Designing an antibody fragment against a bacterial nuclease

The binder covered a surface of a Gammaproteobacteria nuclease made up of two helices, a neighbouring stretch of strands and a few loop residues, where hydrophobic side chains lay among charged and polar ones. It was an antibody Fv, with a heavy chain (HC) and a light chain (LC). Every statement about binding here came from a prediction, and the structures too were computed rather than measured.

The target sequence: MLAKSIYKIEAVKNIYSGDDLILLLDLGHDGLYRLTRCRLVGVDAPSTFNNDNEEAINLKNFVSKALNSSSDAYVEVSSYLNNSWLVTLYTKDKETQAYISLNQVLINNGYVFNKRPR

The starting binder: VH: QVQLVQSGGEVKKPGASVKVSCKASGYDILFDYISWVRQAPGQGLEWMGWINPGLGKINYEQKFQGRVTMTTDTSTGTAYMELRSLTSDDTAVYYCARSRLKANPGVDIGGLDVWGQGTTVTVSS VL: DIQLTQSPDSLAVSLGERATINCKSSQSLYDSIFGKDDLAWYQQKPGQPPKLLIYWASTRYSGVPDRFSGSGSGTDFTLTISSLQAEDVAVYYCQQDLRNPWTFGGGTKVDIK

Co-folded model of the target and the binder:
Amino acid sequence: MLAKSIYKIEAVKNIYSGDDLILLLDLGHDGLYRLTRCRLVGVDAPSTFNNDNEEAINLKNFVSKALNSSSDAYVEVSSYLNNSWLVTLYTKDKETQAYISLNQVLINNGYVFNKRPR
Amino acid sequence: QVQLVQSGGEVKKPGASVKVSCKASGYDILFDYISWVRQAPGQGLEWMGWINPGLGKINYEQKFQGRVTMTTDTSTGTAYMELRSLTSDDTAVYYCARSRLKANPGVDIGGLDVWGQGTTVTVSS
Amino acid sequence: DIQLTQSPDSLAVSLGERATINCKSSQSLYDSIFGKDDLAWYQQKPGQPPKLLIYWASTRYSGVPDRFSGSGSGTDFTLTISSLQAEDVAVYYCQQDLRNPWTFGGGTKVDIK
């Protein structure tokens, strides 16, 4: 058995921006949880600290609403860094019963490091 | 089932405004673009713009910029399109249509997969 | 802006024969994020809203009969109806959603000869 890279999201503790949040992750070992700062791999979201940036606040609220609208959400970890884990967020779509990558939704709407108009 | 139900047809005078509603049911509109597309009698389809309720993003076709306002009420799942300063050239059937935000090509449906029934707007003196 | 040019403007085809509709884009519709072309095809019958047939150039939407197929890539796309049925009499539109503003082709009217 190899190291697990997928963890159920037990709770959303903080959301600092559309790509920077604190999650309570279920490690799958008899109630062992980790409070984990997560950054969304491939995503560059505007900061909420740089002013009343409406776009940044809307994006933060979108991620919060998406994670809270489903009881079935998880992360897939790309990198386990000291200060944060680089992750892909997944939430279950009620309509299709398939998992949606929130990272990909944000990427498709232009929240990327190499910006291109969409 | 996923449905978009539009408000009823309207007759307007030149210079007036019209506001068409489009109520979504059977799904959460958080992950959608809601497009407005119109079709004048005997003509093709004309994309007017989209709104994404979850991200708060809007994109209007330039022809309508300044005359159109697209909004949503997320508590009711309803999208609205208001077109101002109507002329007889605005006589058309107005459709709302949704597309999903693309996240995964193996799972996501592309294109405008659900359409409202259409709302006929007639502009005449 | 990406312009879509459909050809022909109208087409008359005998029942059971092949109908071919072309859509040419002024720019590539290739979406490098998904590795797919962002081109869709719609069917519209009189008095009805359009119905999605094909998305990502060649993926058939659920419930669409096998006689409908899409092909092409980049700037050149084709909708094929392999054996035209009476219920296929309609106007057909291509549409791109790669870049704003989203655009439709001008439409192709398909009739029975």

Numbering runs sequentially along each chain. Binder residues are marked HC or LC, and unmarked residues belong to the target. Each design was made from the best one so far, called the parent sequence, and compared with it.

For the first design, HC Asn52Tyr/Lys102Gly with LC Ile33Thr/Leu98Tyr, the predicted binding verdict was favorable. HC Tyr52, in CDR-H2, brushed target Val105 and Asn109, where the asparagine had made no lasting contact. HC Gly102 kept the lysine's hydrogen bond to Asn108, which needed only backbone. Both LC positions gave up faint contacts, HC Tyr33 lost its hydrogen bond to Asn109, and LC Phe34 eased off Asn108. The contacts did not explain the gain, and all four replacements were carried forward.

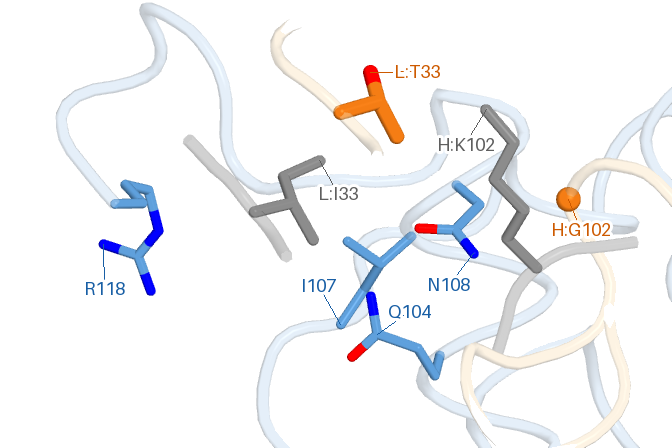
HC Lys102Gly and LC Ile33Thr near target Gln104, Asn108 and Arg118, with old side chains in gray, new ones in orange and target residues in blue. These views use one predicted model apiece and draw its polar contacts as dashes; only those that persist from model to model count as bonds in the text.

The HC Arg98Lys variant was predicted to be far less able to bind the target. The arginine, at the base of CDR-H3, had formed a salt bridge with Glu95, and with lysine the binder could not be placed reliably. Since the charge was unchanged, arginine's reach or its broad hydrogen-bonding tip probably mattered.

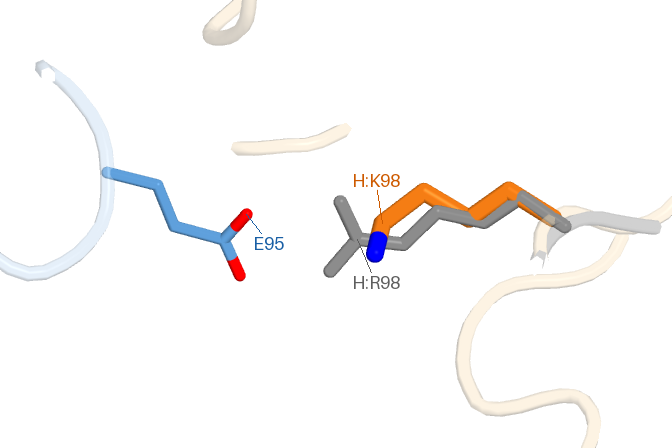
HC Arg98Lys laid onto the parent's pose, beside target Glu95.

With HC Tyr52Leu, predicted affinity fell below that of the parent sequence. The tyrosine had only grazed Val105 and Asn109, yet leucine left the complex uncertain. The ring seemed to contribute more than those light contacts suggested.

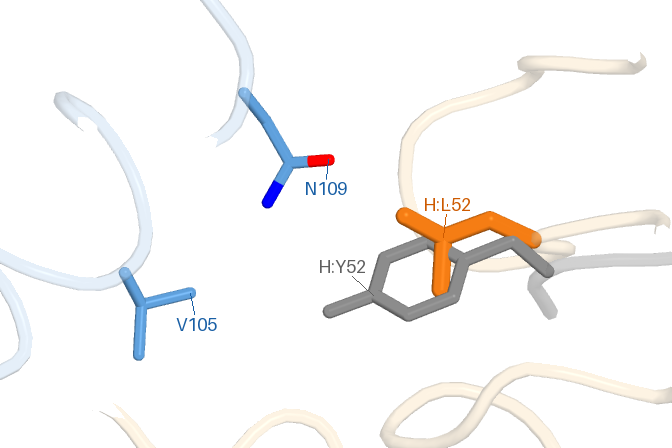
HC Tyr52Leu with target Val105 and Asn109.

When HC Asp28Val/Phe31Lys/Arg98Ser/Gly102Asn was introduced, modelled binding was greatly weakened, and no dependable arrangement emerged. In the parent sequence, HC Asp28 had hydrogen-bonded to Ser69, HC Phe31 had nestled among Phe62, Ala66, Ile100 and Leu102, and HC Arg98 and Gly102 had held Glu95 and Asn108. Putting a charge into a hydrophobic patch and removing a salt bridge were both plausible causes.

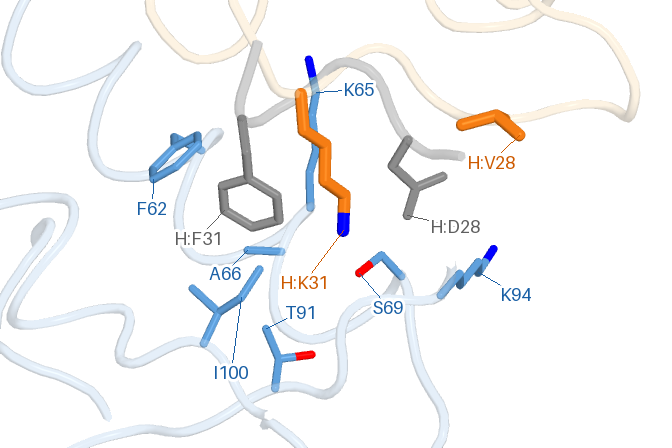
HC Phe31Lys and Asp28Val laid onto the parent's pose, near target Phe62, Lys65, Ala66, Ser69 and Ile100.

HC Gly56Arg produced tighter predicted binding. The CDR-H2 glycine had offered the target no regular contact, whereas arginine lay along Asn58 and hydrogen-bonded to it. Nearby, HC Lys57 gained a salt bridge with Glu55, HC Tyr52 met Phe62, and HC Tyr33 recovered its bond to Asn109, although HC Leu30 and Phe31 lost some packing. The long polar side chain apparently helped seat this loop against the helix, and it joined the parent sequence.

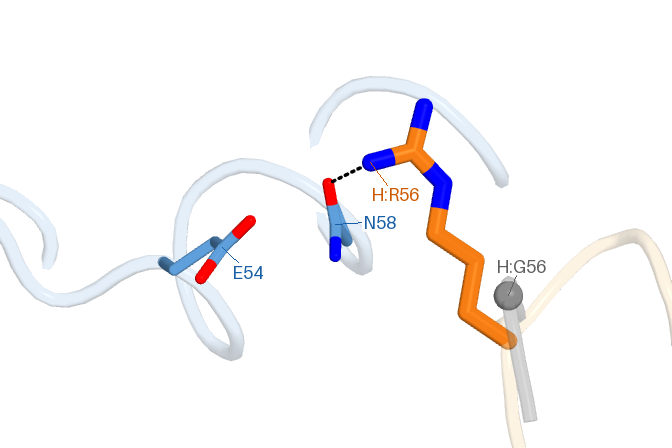
HC Gly56Arg with target Glu54 and Asn58.

For HC Arg100Ser, the computed verdict was strongly unfavorable. This CDR-H3 arginine had formed salt bridges with Asp93 and Glu95, and without it the binder found no convincing position. Serine presumably lacked both the length and the charge that this acidic patch called for.

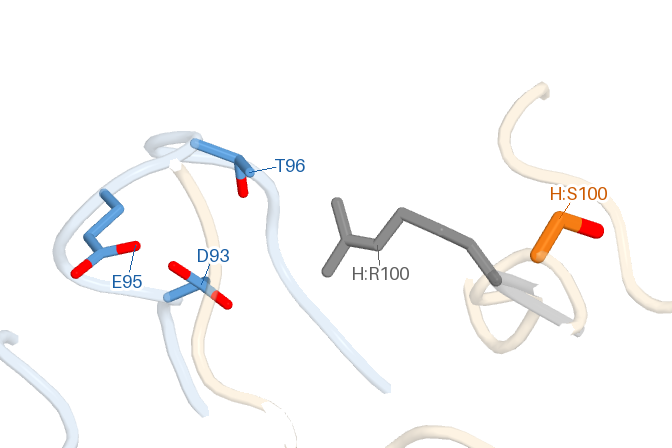
HC Arg100Ser with target Asp93, Glu95 and Thr96.

The HC Tyr27Gln/Tyr52Trp/Leu101Asp/Ala103Val variant was expected to bind less well. HC Gln27 pressed closer to Glu95 than the tyrosine had, HC Trp52 traded Phe62 for Val105 and Asn109, and HC Val103 traded Gln104 for Ile100 and Val105. HC Asp101 made a salt bridge with Arg118 where leucine had been idle, and HC Leu30 regained packing. However, HC Arg56 lost its bond to Asn58, HC Phe31 left Ala66, and HC Leu55 left Tyr111. The new contacts may not have repaid the disturbance to established ones.

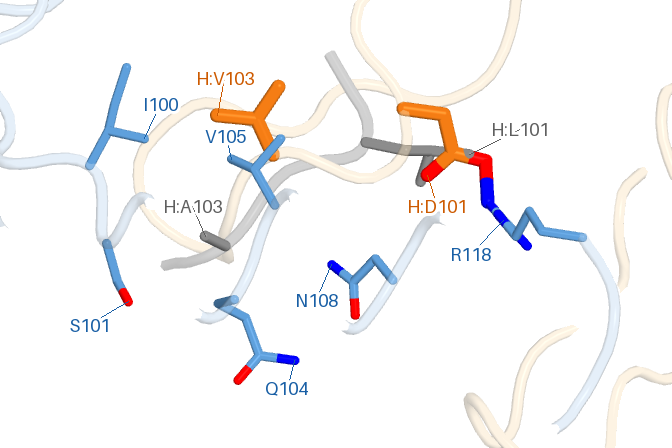
HC Ala103Val and Leu101Asp near target Ile100, Gln104, Val105 and Arg118.

With HC Arg56Leu/Gly102Gln and LC Thr33Asp/Asp97Arg, predicted affinity stayed about level. HC Leu56 still rested against Asn58 but could not hydrogen-bond to it, and HC Gln102 exchanged the backbone bond to Asn108 for glancing contacts. LC Asp33 turned a hydrogen bond with Arg116 into a salt bridge, while LC position 97 lost a faint contact with Arg118. Gains and losses may have cancelled, and the parent sequence was kept.

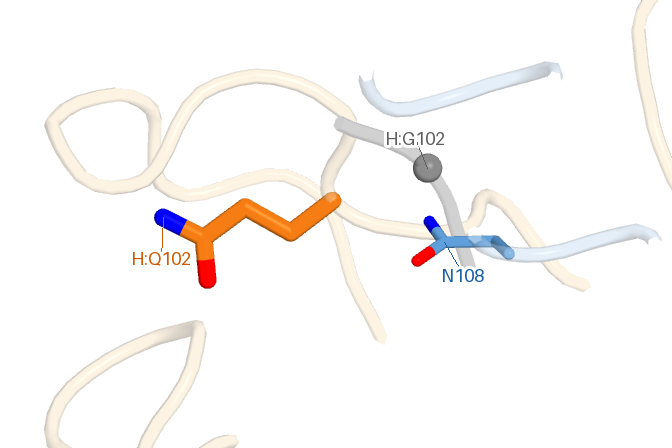
HC Gly102Gln with target Asn108.

When HC Leu55Ala and LC Asp31Glu/Phe34Tyr/Asn100Asp were introduced, predicted binding dropped sharply and the binder's placement became unclear. HC Leu55 had sat among Leu59, Phe62, Asn109 and Tyr111, a space alanine would hardly fill. LC Asp31 had formed salt bridges with Arg116 and Arg118, while LC Phe34 and Asn100 had only skimmed the surface. Lost leucine packing was a likely contributor, though it was not isolated.

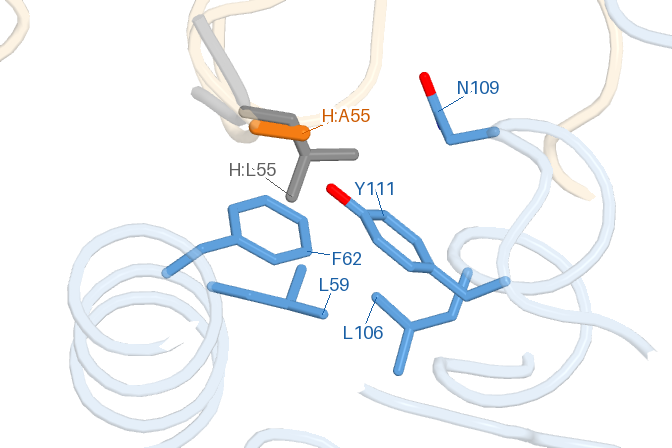
HC Leu55Ala with target Leu59, Phe62, Leu106, Asn109 and Tyr111.

HC Asp32Tyr gave stronger modelled binding. The CDR-H1 aspartate had no stable partner, but tyrosine hydrogen-bonded to Glu95. It probably helped both by supplying a donor and by removing a negative charge near the acidic patch. HC Gly54 gained a backbone bond to Asn58 and HC Ile109 met Thr96, while HC Arg100 released Glu95 and HC Leu55 left Leu59. This design became the parent sequence.

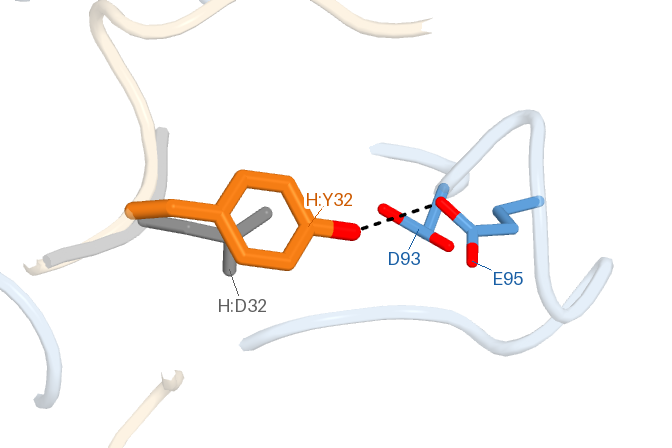
HC Asp32Tyr with target Asp93 and Glu95.

The predicted verdict on HC Tyr33Trp/Lys57Val was unfavorable. HC Trp33 lay against Asn108 and Asn109 but lacked the tyrosine's hydrogen bond to Asn109. HC Val57 gave up the salt bridge with Glu55 and only brushed Asn109 and Tyr111. HC Tyr52 and Leu55 gained packing, but the HC Gly54 and Ile109 contacts disappeared. Extra packing seemed a poor exchange for specific polar bonds.

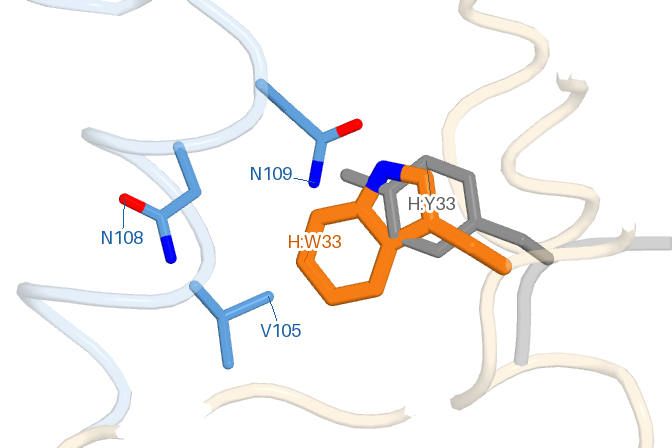
HC Tyr33Trp with target Val105, Asn108 and Asn109.

The HC Leu55Met variant was predicted to bind the target less well. Like leucine, methionine touched Phe62, Leu106 and Asn109, and it added Leu59 and Val105, but it lost Tyr111. The HC Gly54 bond to Asn58 and the HC Ile109 contact also went. Leucine's compact, branched shape perhaps fitted between the helices better than a longer, flexible chain.

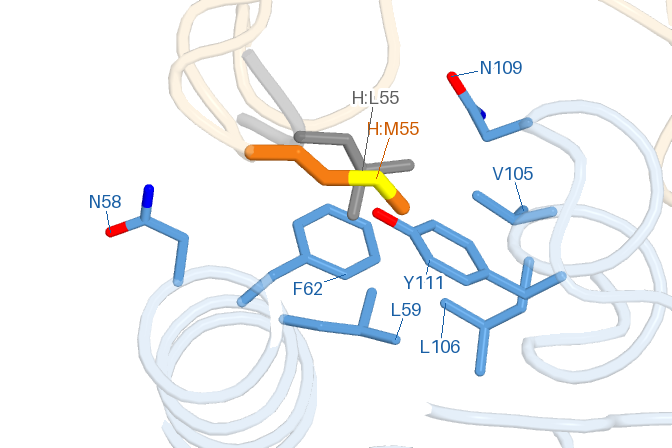
HC Leu55Met among target Leu59, Phe62, Val105, Leu106, Asn109 and Tyr111.

With HC Arg100Ile, computed affinity was greatly diminished. The salt bridge with Asp93 vanished, isoleucine found no partner, and the binder shifted. HC Tyr32 switched from Glu95 to Asp93 and HC Pro105 met Tyr90, while HC Gly54 and Asn104 lost their bonds to Asn58 and the Tyr99 backbone. Together with the serine result, this suggested that the arginine helped hold the whole binder in register.

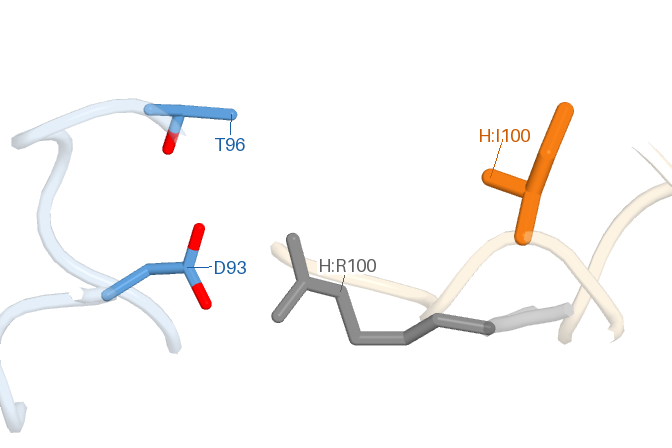
HC Arg100Ile with target Asp93 and Thr96.

When HC Tyr32His/Leu55Tyr/Lys57Trp/Asn104Val was introduced, expected binding was much weaker, with no trustworthy complex to inspect. The replaced residues had supplied the hydrogen bond to Glu95, the packing between the helices, the salt bridge with Glu55 and the bond to the Tyr99 backbone, respectively. Crowding in CDR-H2 or lost polar bonds could each have been responsible.

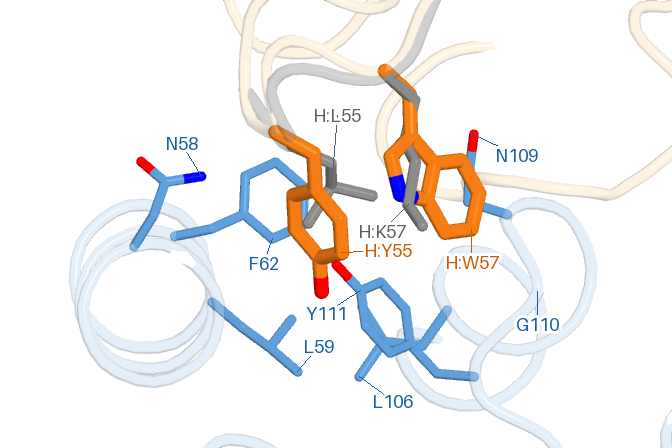
HC Leu55Tyr and Lys57Trp laid onto the parent's pose, near target Leu59, Phe62, Leu106, Asn109 and Tyr111.

HC Tyr27Leu/Tyr32Leu/Tyr33Met/Val107Pro produced far weaker predicted binding and an unresolved placement. HC Tyr27 had grazed Glu95, HC Tyr32 and Tyr33 had hydrogen-bonded to Glu95 and Asn109, and HC Val107 had leaned on Ala98. Leucine and methionine could not stand in for the hydroxyls, and proline might have reshaped CDR-H3.

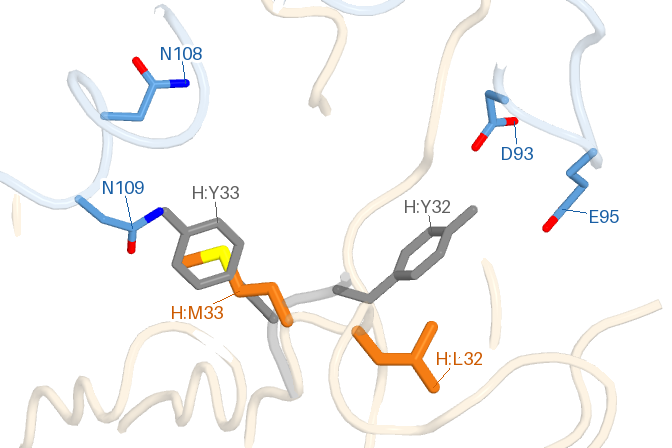
HC Tyr33Met and Tyr32Leu laid onto the parent's pose, near target Asp93, Glu95, Asn108 and Asn109.

For HC Lys57Trp alone, the modelled verdict was strongly unfavorable, and the binder could not be positioned with any certainty. Lysine had rested against Tyr111 while pairing its charge with Glu55. Like the earlier valine, tryptophan could not form that salt bridge, and its bulk may have added to the cost.

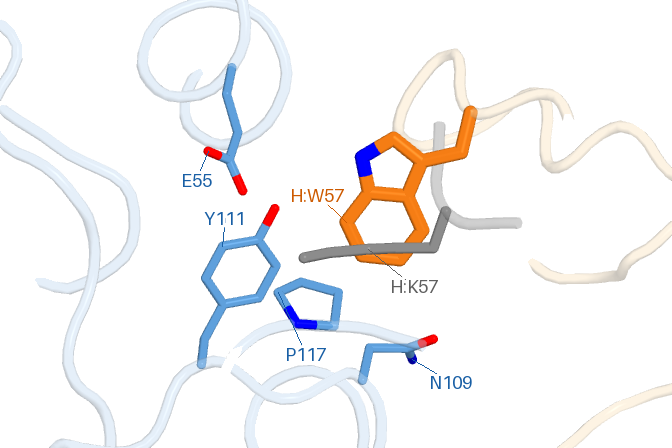
HC Lys57Trp with target Glu55, Asn109, Tyr111 and Pro117.

The HC Leu30Glu/Leu101His variant was predicted to be better able to bind. HC Leu30, in CDR-H1, had only skimmed Phe62 and Lys65, whereas glutamate lay against Lys65 and formed a salt bridge with it, as HC Asp28 now did too. HC His101 lost the leucine's faint contact with Asn108 and made no steady one of its own. Charge pairing at Lys65 was the likelier explanation, although the replacements were not tested separately. Both were kept.

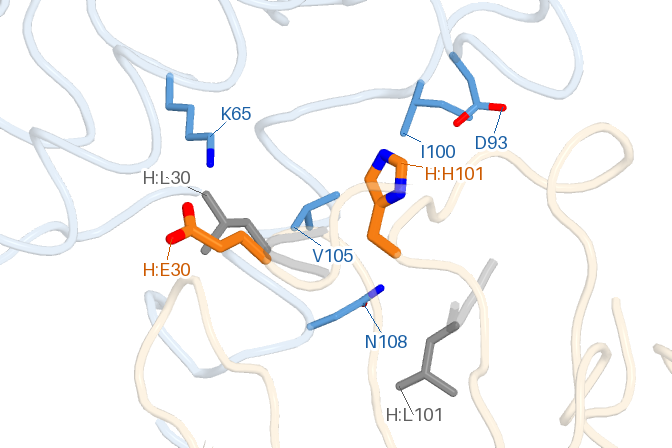
HC Leu30Glu and Leu101His near target Lys65, Asp93, Ile100, Val105 and Asn108.

That design was the best overall, with a confidently modelled interface and far better predicted binding than the start. It carried HC Leu30Glu/Asp32Tyr/Asn52Tyr/Gly56Arg/Leu101His/Lys102Gly and LC Ile33Thr/Leu98Tyr.

The final binder: VH: QVQLVQSGGEVKKPGASVKVSCKASGYDIEFYYISWVRQAPGQGLEWMGWIYPGLRKINYEQKFQGRVTMTTDTSTGTAYMELRSLTSDDTAVYYCARSRHGANPGVDIGGLDVWGQGTTVTVSS VL: DIQLTQSPDSLAVSLGERATINCKSSQSLYDSTFGKDDLAWYQQKPGQPPKLLIYWASTRYSGVPDRFSGSGSGTDFTLTISSLQAEDVAVYYCQQDYRNPWTFGGGTKVDIK

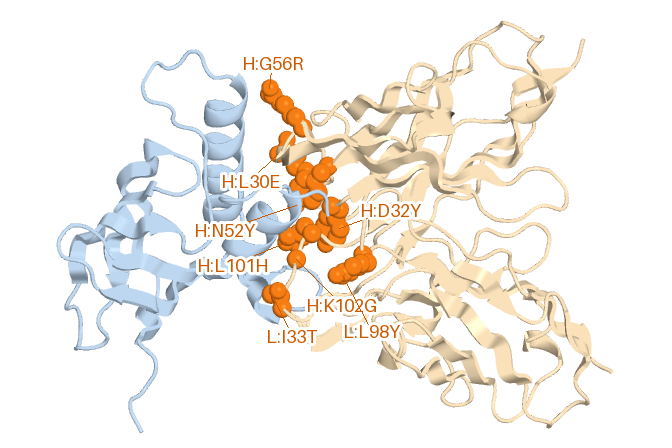
The final complex, with the target in pale blue, the binder in pale orange and side chains that differ from the start as orange spheres.

Against this target, the predictions favored a hydrophobic centre ringed by matched polar partners, supplied mostly by the heavy chain. Target Phe62 was covered by aromatic HC Phe31 and Tyr52 and by branched HC Leu55. The acidic Asp93 and Glu95 called for arginines at HC 100 and 98 and a tyrosine donor at HC 32. Glu55 suited lysine at HC 57, Asn58 suited arginine at HC 56, and Lys65 appeared to welcome acidic residues at HC 28 and 30. HC Tyr33 and Asn104 added hydrogen bonds to Asn109 and the Tyr99 backbone, while LC Asp38 paired with Arg118.

The predictions argued against replacing HC Arg98 or Arg100, even with lysine in the first case, and against leucine at HC 52, methionine at HC 55 or tryptophan at HC 57. Designs that traded established salt bridges and hydrogen bonds for hydrophobic bulk generally fared worse, so the more promising move was to give an underused position a partner while leaving those bonds in place.